Mutations in a nanobody modelled against 3-methyl-2-oxobutanoate hydroxymethyltransferase

The starting design was a nanobody (VHH) docked against 3-methyl-2-oxobutanoate hydroxymethyltransferase from Neisseria meningitidis serogroup A. All structures and binding outcomes here were computed, not measured.

Target sequence: MITVNTLQKMKAAGEKIAMLTAYESSFAALMDDAGVDVLLVGDSLGMAVQGRQSTLPVSLRDMCYHTECVARGAKNAMIVSDLPFGAYQQSKEQAFAAAAELMAAGAHMVKLEGGVWMAETTEFLQMRGIPVCAHIGLTPQSVFAFGGYKVQGRGGKAQALLNDAKAHDDAGAAVVLMECVPAELAKKVTESVSCPTIGIGAGVDCDGQVLVMHDMLGIFPGKTAKFVKNFMQGQSSIQAAVRAYVAEVKAKTFPAAEHIFAD

Starting binder sequence: QVQLQESGGGLVQPGGSLRLSCAASGDTSSIFLLGWYRQSPGKQRELVATITNRGGADHVYSVKGRFTISRENAKNAWYLQMNSLKPEDTGVYYCHAVSRRVGGSWGQGTQVTVSS

The predicted pose of the binder on its target:
Amino acid sequence: MITVNTLQKMKAAGEKIAMLTAYESSFAALMDDAGVDVLLVGDSLGMAVQGRQSTLPVSLRDMCYHTECVARGAKNAMIVSDLPFGAYQQSKEQAFAAAAELMAAGAHMVKLEGGVWMAETTEFLQMRGIPVCAHIGLTPQSVFAFGGYKVQGRGGKAQALLNDAKAHDDAGAAVVLMECVPAELAKKVTESVSCPTIGIGAGVDCDGQVLVMHDMLGIFPGKTAKFVKNFMQGQSSIQAAVRAYVAEVKAKTFPAAEHIFAD
Amino acid sequence: QVQLQESGGGLVQPGGSLRLSCAASGDTSSIFLLGWYRQSPGKQRELVATITNRGGADHVYSVKGRFTISRENAKNAWYLQMNSLKPEDTGVYYCHAVSRRVGGSWGQGTQVTVSS
């Protein structure tokens, strides 16, 4: 069983954390057997499963449903579930109520999006026994405030990202997740915090990597990001593709230069 | 820590065979994943084959049917049997092992050259 303590030990030992999204029992079981360490029940299901234009319409009920499905399939992997847009941003008390439902559905940790302004909520949840994955950098639930999906932390904004990561680490976050962050900045963040870091579009020096299942298997019908590698290329089965992902994350051959952002 | 040593490379004609070995020493009891990688001239290391501690073996499509990854638990050794070798198989072959207790380790590599 992968626990918060396991993730801390992996950081200390230099073993990279392999993380993938999962939304139902069969893929959860497949990924667990392939050696994926962490399964993310991501609100990305809004786009990848429900066919929506953003993650914003995903409900807490949807997240609980999919969390239950993944929990029935996984035996060893840790389950992290997204708090969906509108279920937690208003107050730390709102966040606790939603997080408690996800935990009851089978999550071992919840993921929330936001920098320093969410650190109080991270602390509130952590103090009450709910592990938190704090998602900083590009935060998809804020896509309309950002005006699109853009690289975060370039130029004069690099210090703000460092401050965001430190605030969550100080608040007791179990994991800091960085999306679409320059690789050198993500390295600095990883060296400056005590908790494990997990990257998506943040370079090889994070303590782990995450991808959306539909992207890395080459089945998402829309445009895919620069940081995506199609692991079905050169593999004869879905099982082999997932095992290749795990191997390449842990060997640090993924992400490669073509999958990262420079400052 | 885990130390890995590759051996068995060399010069071989097209259509020939080689058997690469990866010997592990140190804290080897918790190795759960081993991969063979190759680095062709001017290219990045690419995955060739993987094997888990449960015996599940996978080979990339370009070598499937020609290469076979295997393990010998008693010797803490893994092998890559390479048959029907082609010039495009030329490169430095590395093994990489992942252990729960000590993380991942690379070997030093062994050169395979396929030329007529």

Residues are numbered sequentially along each chain, not by an antibody scheme. The binder sat along an alanine-rich target helix, largely through its framework: Leu47 lay against target Ala244 and Glu248, Tyr37 and Trp106 covered Ala251 and Thr253, and Tyr37 hydrogen-bonded to the Ala247 backbone. Binder Tyr61 and Lys64 hydrogen-bonded to target Gly234 and Ser236, respectively. Among the binder's loops, CDR1 placed Phe32 on target Lys250 and Leu33 on Val246 and Ala247, CDR2 paired Asp58 with Arg243, and CDR3 placed His96 on Ala251 and Val98 against Glu15 and Lys250. This design was the first lead.

(1) When L33E and T52I were introduced, the predicted verdict was severe impairment. No reliable binding mode emerged. Binder Leu33 had covered target Val246 and Ala247, whereas Thr52 in CDR2 only grazed Arg243. Placing a carboxylate on that nonpolar patch was plausibly costly, although the two mutations were not separated.

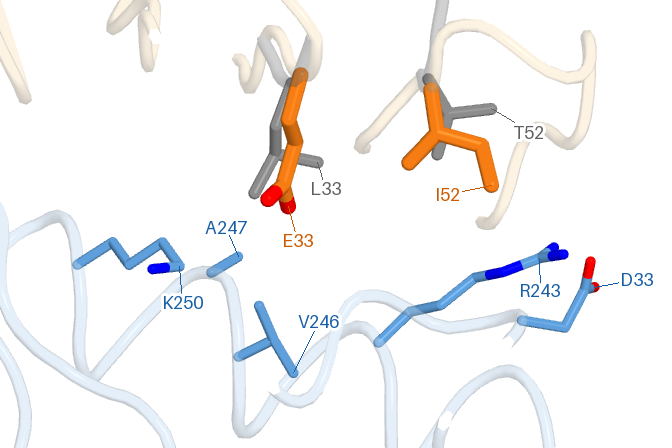
L33E and T52I near target Arg243, Val246 and Ala247, with old side chains gray, new ones orange and target residues blue. Each close-up shows one of several predicted models, with close polar atoms joined by dashes; a bond that most other predictions lack is treated as absent in the text.

(2) Relative to the current lead, L33F with S99G was predicted to bind far worse. The model could not place this variant with confidence. A rigid ring may have fitted poorly where binder Leu33 met the helix, and glycine may have loosened CDR3, where Ser99 had only brushed target Glu15.

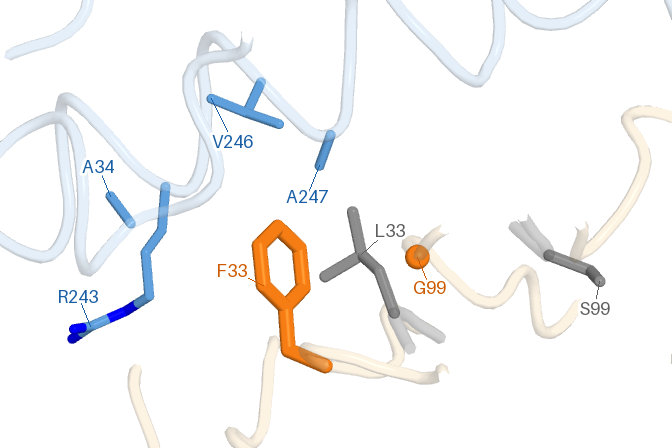
L33F and S99G, with target Ala34, Arg243, Val246 and Ala247.

(3) Predicted affinity following L33I, R100Y and V102T decreased sharply. Again there was no dependable pose. In CDR3, Arg100 and Val102 had made only glancing contact with target Glu15 and Ala13, respectively. Isoleucine's branching near the backbone or the loss of arginine's charge might have mattered, but the contacts did not identify a cause.

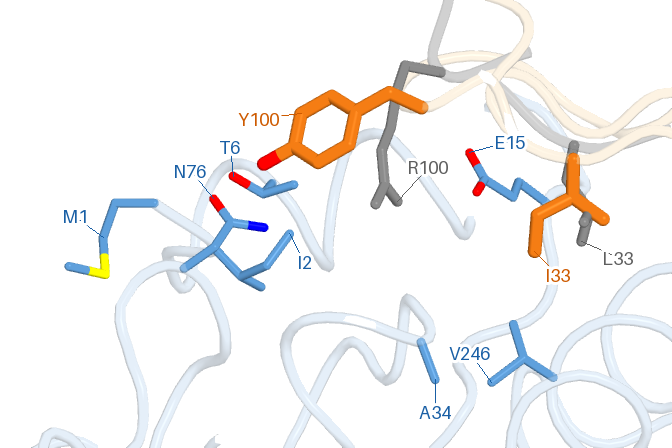
L33I and R100Y, with target residues including Thr6, Glu15, Ala34 and Val246.

(4) With the current lead as the baseline, V98R and G103Y greatly lowered predicted affinity. The complex could not be modelled confidently. Arginine put a long, positive side chain where binder Val98 had rested against target Glu15 and the likewise positive Lys250. Tyrosine may have crowded the spot where binder Gly103 skimmed target Ala13 and Glu15.

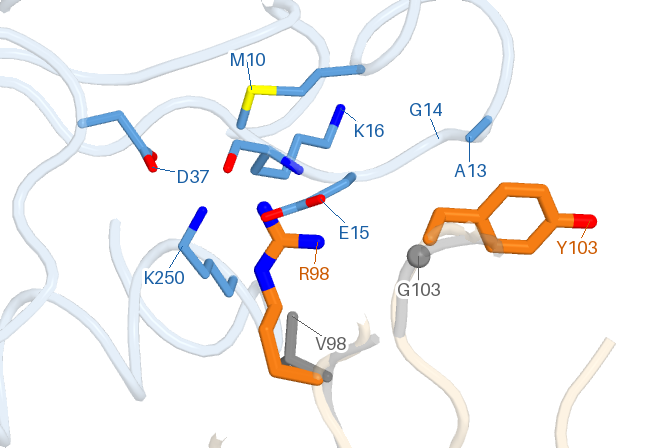
V98R and G103Y laid onto the earlier design's pose, with target Ala13, Gly14, Glu15 and Lys250.

(5) Introducing V98I, R101F and V102S brought a predicted improvement, and this variant became the current lead. Binder Arg101 had scarcely reached target Ala13, but Phe101 settled against Thr6, Lys9 and Met10 and made a backbone hydrogen bond to Glu15. Binder Arg100 now lay on target Glu15, and Gly103 bonded backbone to backbone with Ala13. Binder Ile98 kept target Lys250 but left Glu15, while Ser102 stayed peripheral. A ring covering methionine and the aliphatic part of lysine was the likeliest source of the gain, though it was not tested alone.

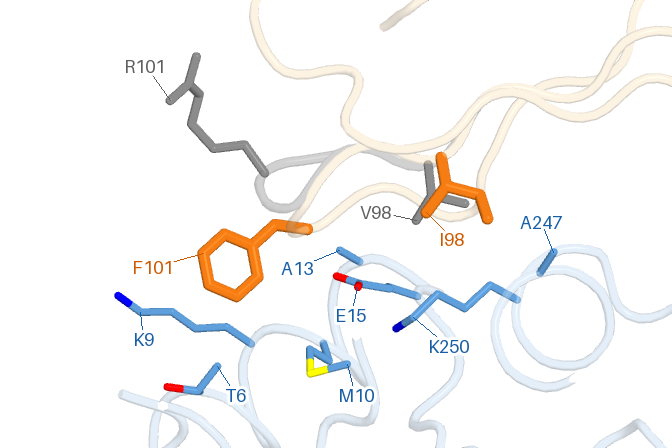
R101F and V98I, with target Thr6, Lys9, Met10, Glu15 and Lys250.

(6) Compared with the current lead, D58F, I98T and S102G together were expected to bind worse. Binder Phe58 kept target Ala240 and reached Gln235, but gave up the salt bridge to Arg243. Binder Thr98 touched target Glu15 and Lys250, Phe32 gained Glu15, and Gly102 remained marginal. The added packing apparently did not repay the lost charge pair, although the other mutations may have contributed.

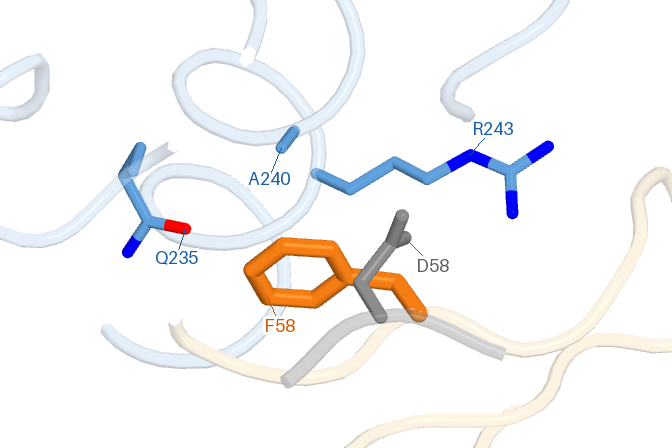
D58F, with target Gln235, Ala240 and Arg243.

(7) Computed affinity following F101W and S102D fell far below that of the current lead. Binder Trp101 retained target Thr6, Lys9 and the backbone bond to Glu15, but lost Met10, suggesting that the larger ring seated less well. Binder Asp102 made little contact, yet brought a negative charge near target Glu15.

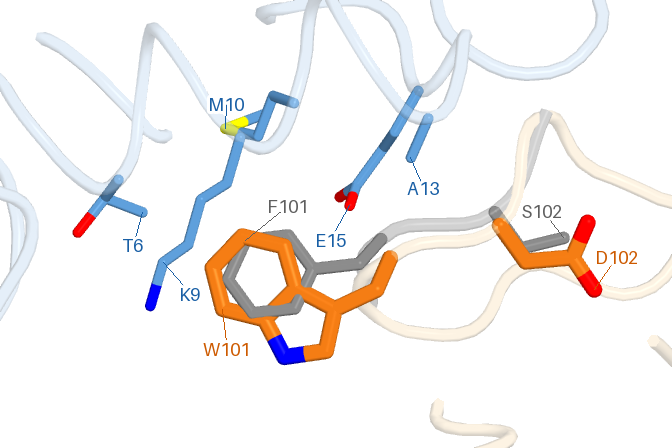
F101W and S102D, with target Thr6, Lys9, Met10, Ala13 and Glu15.

(8) Against the same baseline, L33M and R54K raised predicted affinity, and both were carried forward. Binder Leu33 had by then rested only on target Ala247; the flexible, unbranched methionine also reached Arg243. In CDR2, Arg54 had lacked a steady partner, whereas Lys54 formed a salt bridge with target Asp33. Binder Ile98 also gained target Ala247. Either mutation could have driven the gain.

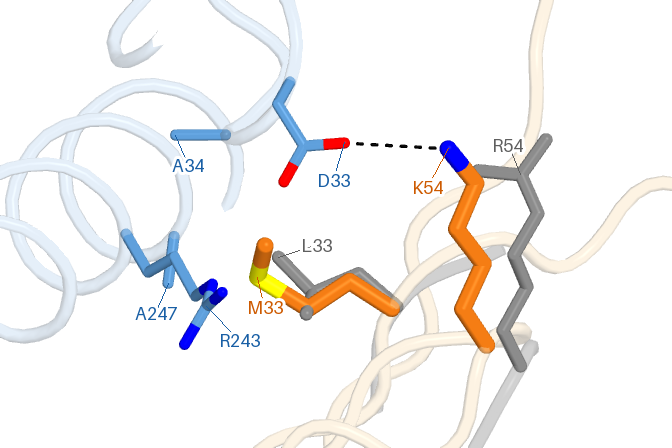
L33M and R54K, with target Asp33, Ala34, Arg243 and Ala247.

(9) With H96K and G103D introduced, the computed verdict was a large impairment. Binder Lys96 kept target Ala251 but also met the like-charged Lys250, and Asp103 lost glycine's backbone bond to Ala13. Binder Phe32 moved from target Lys250 to Asp33, Ala34 and Gly35, while Arg100 lost its packing and a salt bridge with Glu15. The new charges appeared to have disturbed both CDR1 and CDR3.

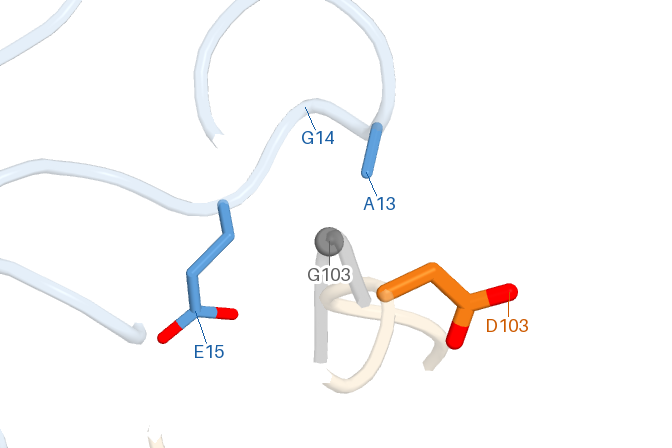
G103D, with target Ala13, Gly14 and Glu15.

(10) Relative to the current lead, a variant with M33E, I98E and F101W was predicted to bind much worse. It yielded no trustworthy pose. Carboxylates replaced the binder's nonpolar side chains on either side of target Ala247, which offered them no compensating charge. Tryptophan also replaced the phenylalanine lying on target Met10, so the cost could not be apportioned.

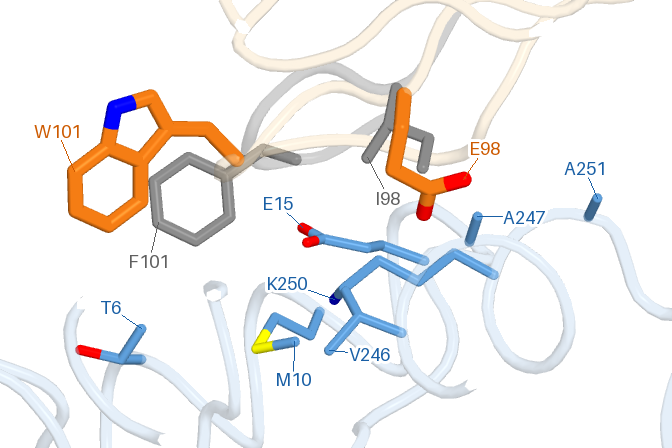
F101W and I98E laid onto the earlier design's pose, with target Thr6, Met10, Ala247 and Lys250.

(11) Modelled affinity after D58R and F101W decreased steeply. The pose shifted, and binder Arg58 faced target Arg243 with a like charge in place of the salt bridge. Binder Trp101 kept target Thr6 and the Glu15 backbone bond but lost Lys9 and Met10, and Arg100 no longer packed against Glu15. Repulsion and poorer ring fit probably both contributed.

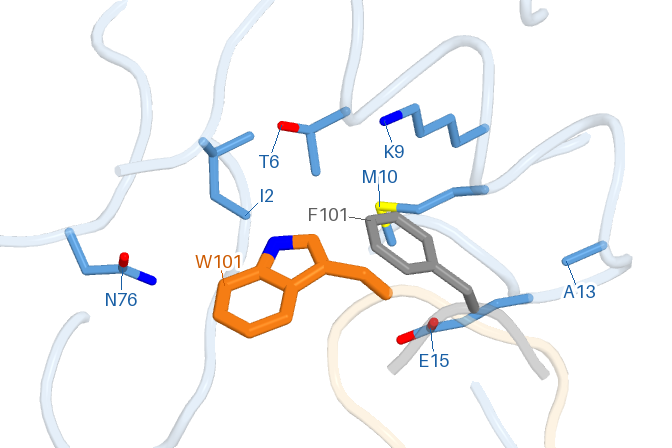
F101W, with target residues including Thr6, Lys9, Met10 and Glu15.

(12) Taking the current lead as the baseline, G56N and I98V raised computed affinity, and this variant took over as lead. In CDR2, Gly56 had made no lasting contact, whereas Asn56 lay against target Arg243. Binder Lys54 added a hydrogen bond to the backbone of target Asp33. The restored Val98 kept target Lys250 but gave up Ala247, so firmer anchoring of CDR2 was the more plausible explanation.

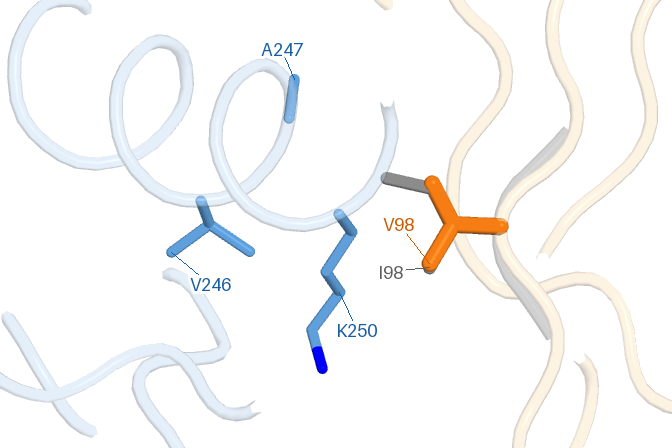
I98V, with target Val246, Ala247 and Lys250.

(13) When S99L and G103W were introduced, the predicted verdict was impairment. Binder Leu99, like serine, hardly touched target Glu15. Binder Trp103 preserved the backbone bond to target Ala13 and added Gly14, but Lys54 lost its bond to the Asp33 backbone. Bulk in CDR3 may have unsettled CDR2, though the contacts did not show how.

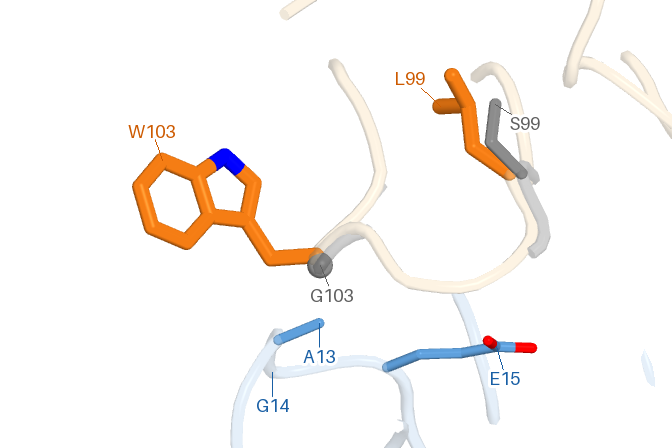
G103W and S99L, with target Ala13, Gly14 and Glu15.

(14) Relative to the current lead, S102W with G103D was expected to bind worse. Binder Trp102 found little surface to cover. This time binder Asp103 kept the bond to target Ala13, lay on Gly14 and formed a salt bridge with Lys252, but Lys54 again lost its bond to the Asp33 backbone. The new charge pair was not enough to yield a net gain.

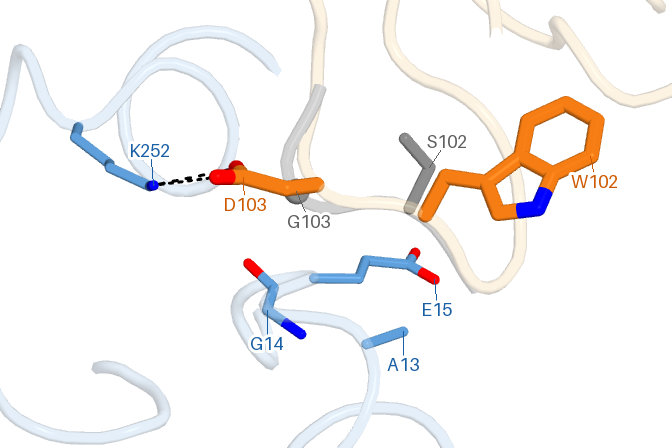
G103D and S102W, with target Ala13, Gly14, Glu15 and Lys252.

(15) Predicted affinity following S99K and G103S was roughly maintained, and the current lead was kept. Binder Lys99 only brushed target Glu15, forming no salt bridge. Binder Ser103 retained the bond to target Ala13 and touched Gly14, with no losses elsewhere, suggesting that a small neutral side chain was tolerated there.

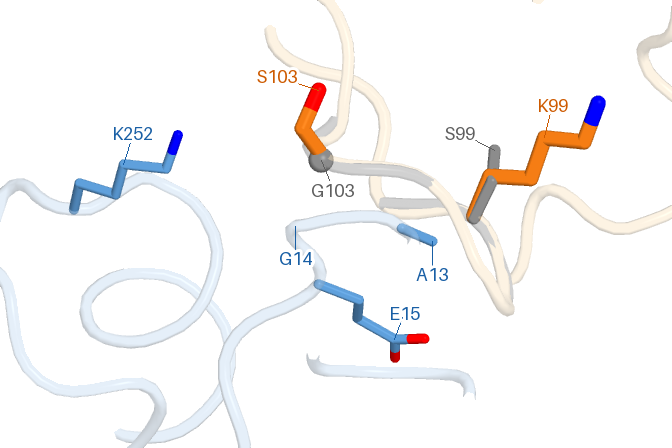
G103S and S99K, with target Ala13, Gly14, Glu15 and Lys252.

(16) With the current lead as the baseline, D58N, R100G and S102Y lowered predicted affinity substantially. Binder Asn58 kept target Ala240 but lost the Arg243 salt bridge. Glycine removed the salt bridges from binder Arg100 to target Glu15 and Asp37, and Tyr102 stayed peripheral. Binder Phe32 slid from target Lys250 to Ala34 and Gly35, Phe101 left Thr6, and Lys54 lost its bond to the Asp33 backbone. Removing charged anchors from separate loops probably loosened the whole interface.

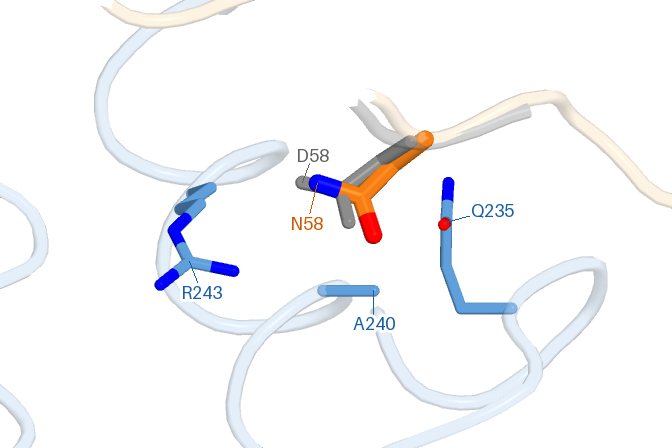
D58N, with target Gln235, Ala240 and Arg243.

The best design was variant 12, which differed from the start by L33M, R54K, G56N, R101F and V102S. It had a confidently modelled interface and was predicted to bind far better than the starting design.

Final binder sequence: QVQLQESGGGLVQPGGSLRLSCAASGDTSSIFMLGWYRQSPGKQRELVATITNKGNADHVYSVKGRFTISRENAKNAWYLQMNSLKPEDTGVYYCHAVSRFSGGSWGQGTQVTVSS

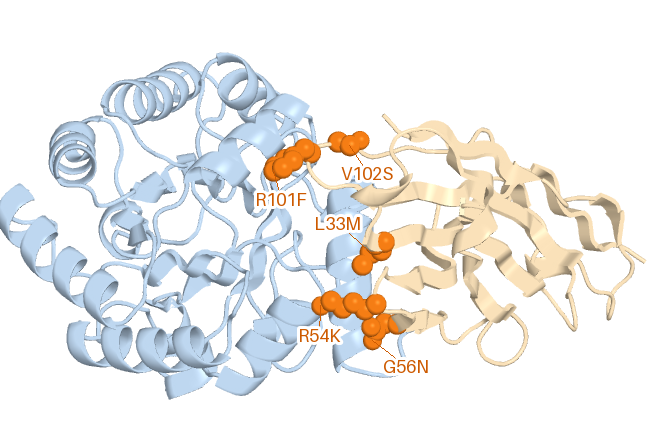
The final complex, with the target pale blue, the binder pale orange and side chains that differ from the start as orange spheres.

The predictions favored nonpolar coverage of the target helix around Ala247 and Lys250, with methionine at binder position 33 and valine or isoleucine at 98, beside Phe32 and His96. Binder Tyr37, Leu47, Tyr61, Lys64 and Trp106 supplied framework contacts but were never varied. In CDR3, the models favored phenylalanine at 101 against target Thr6, Lys9 and Met10, and glycine or serine at 103 bonding to the Ala13 backbone; positions 99 and 102 contributed little direct contact. They also favored complementary charges: binder Lys54 with target Asp33, binder Asp58 with target Arg243 (supported by binder Asn56), and binder Arg100 with target Glu15 and Asp37, despite nearby Lys250.

Because mutations were always combined, the cautions remained inferences. The predictions argued against charge at binder positions 33 and 98, lysine at 96, removing the charge at 58 or 100, tryptophan at 101, and bulky or acidic side chains at 102 and 103.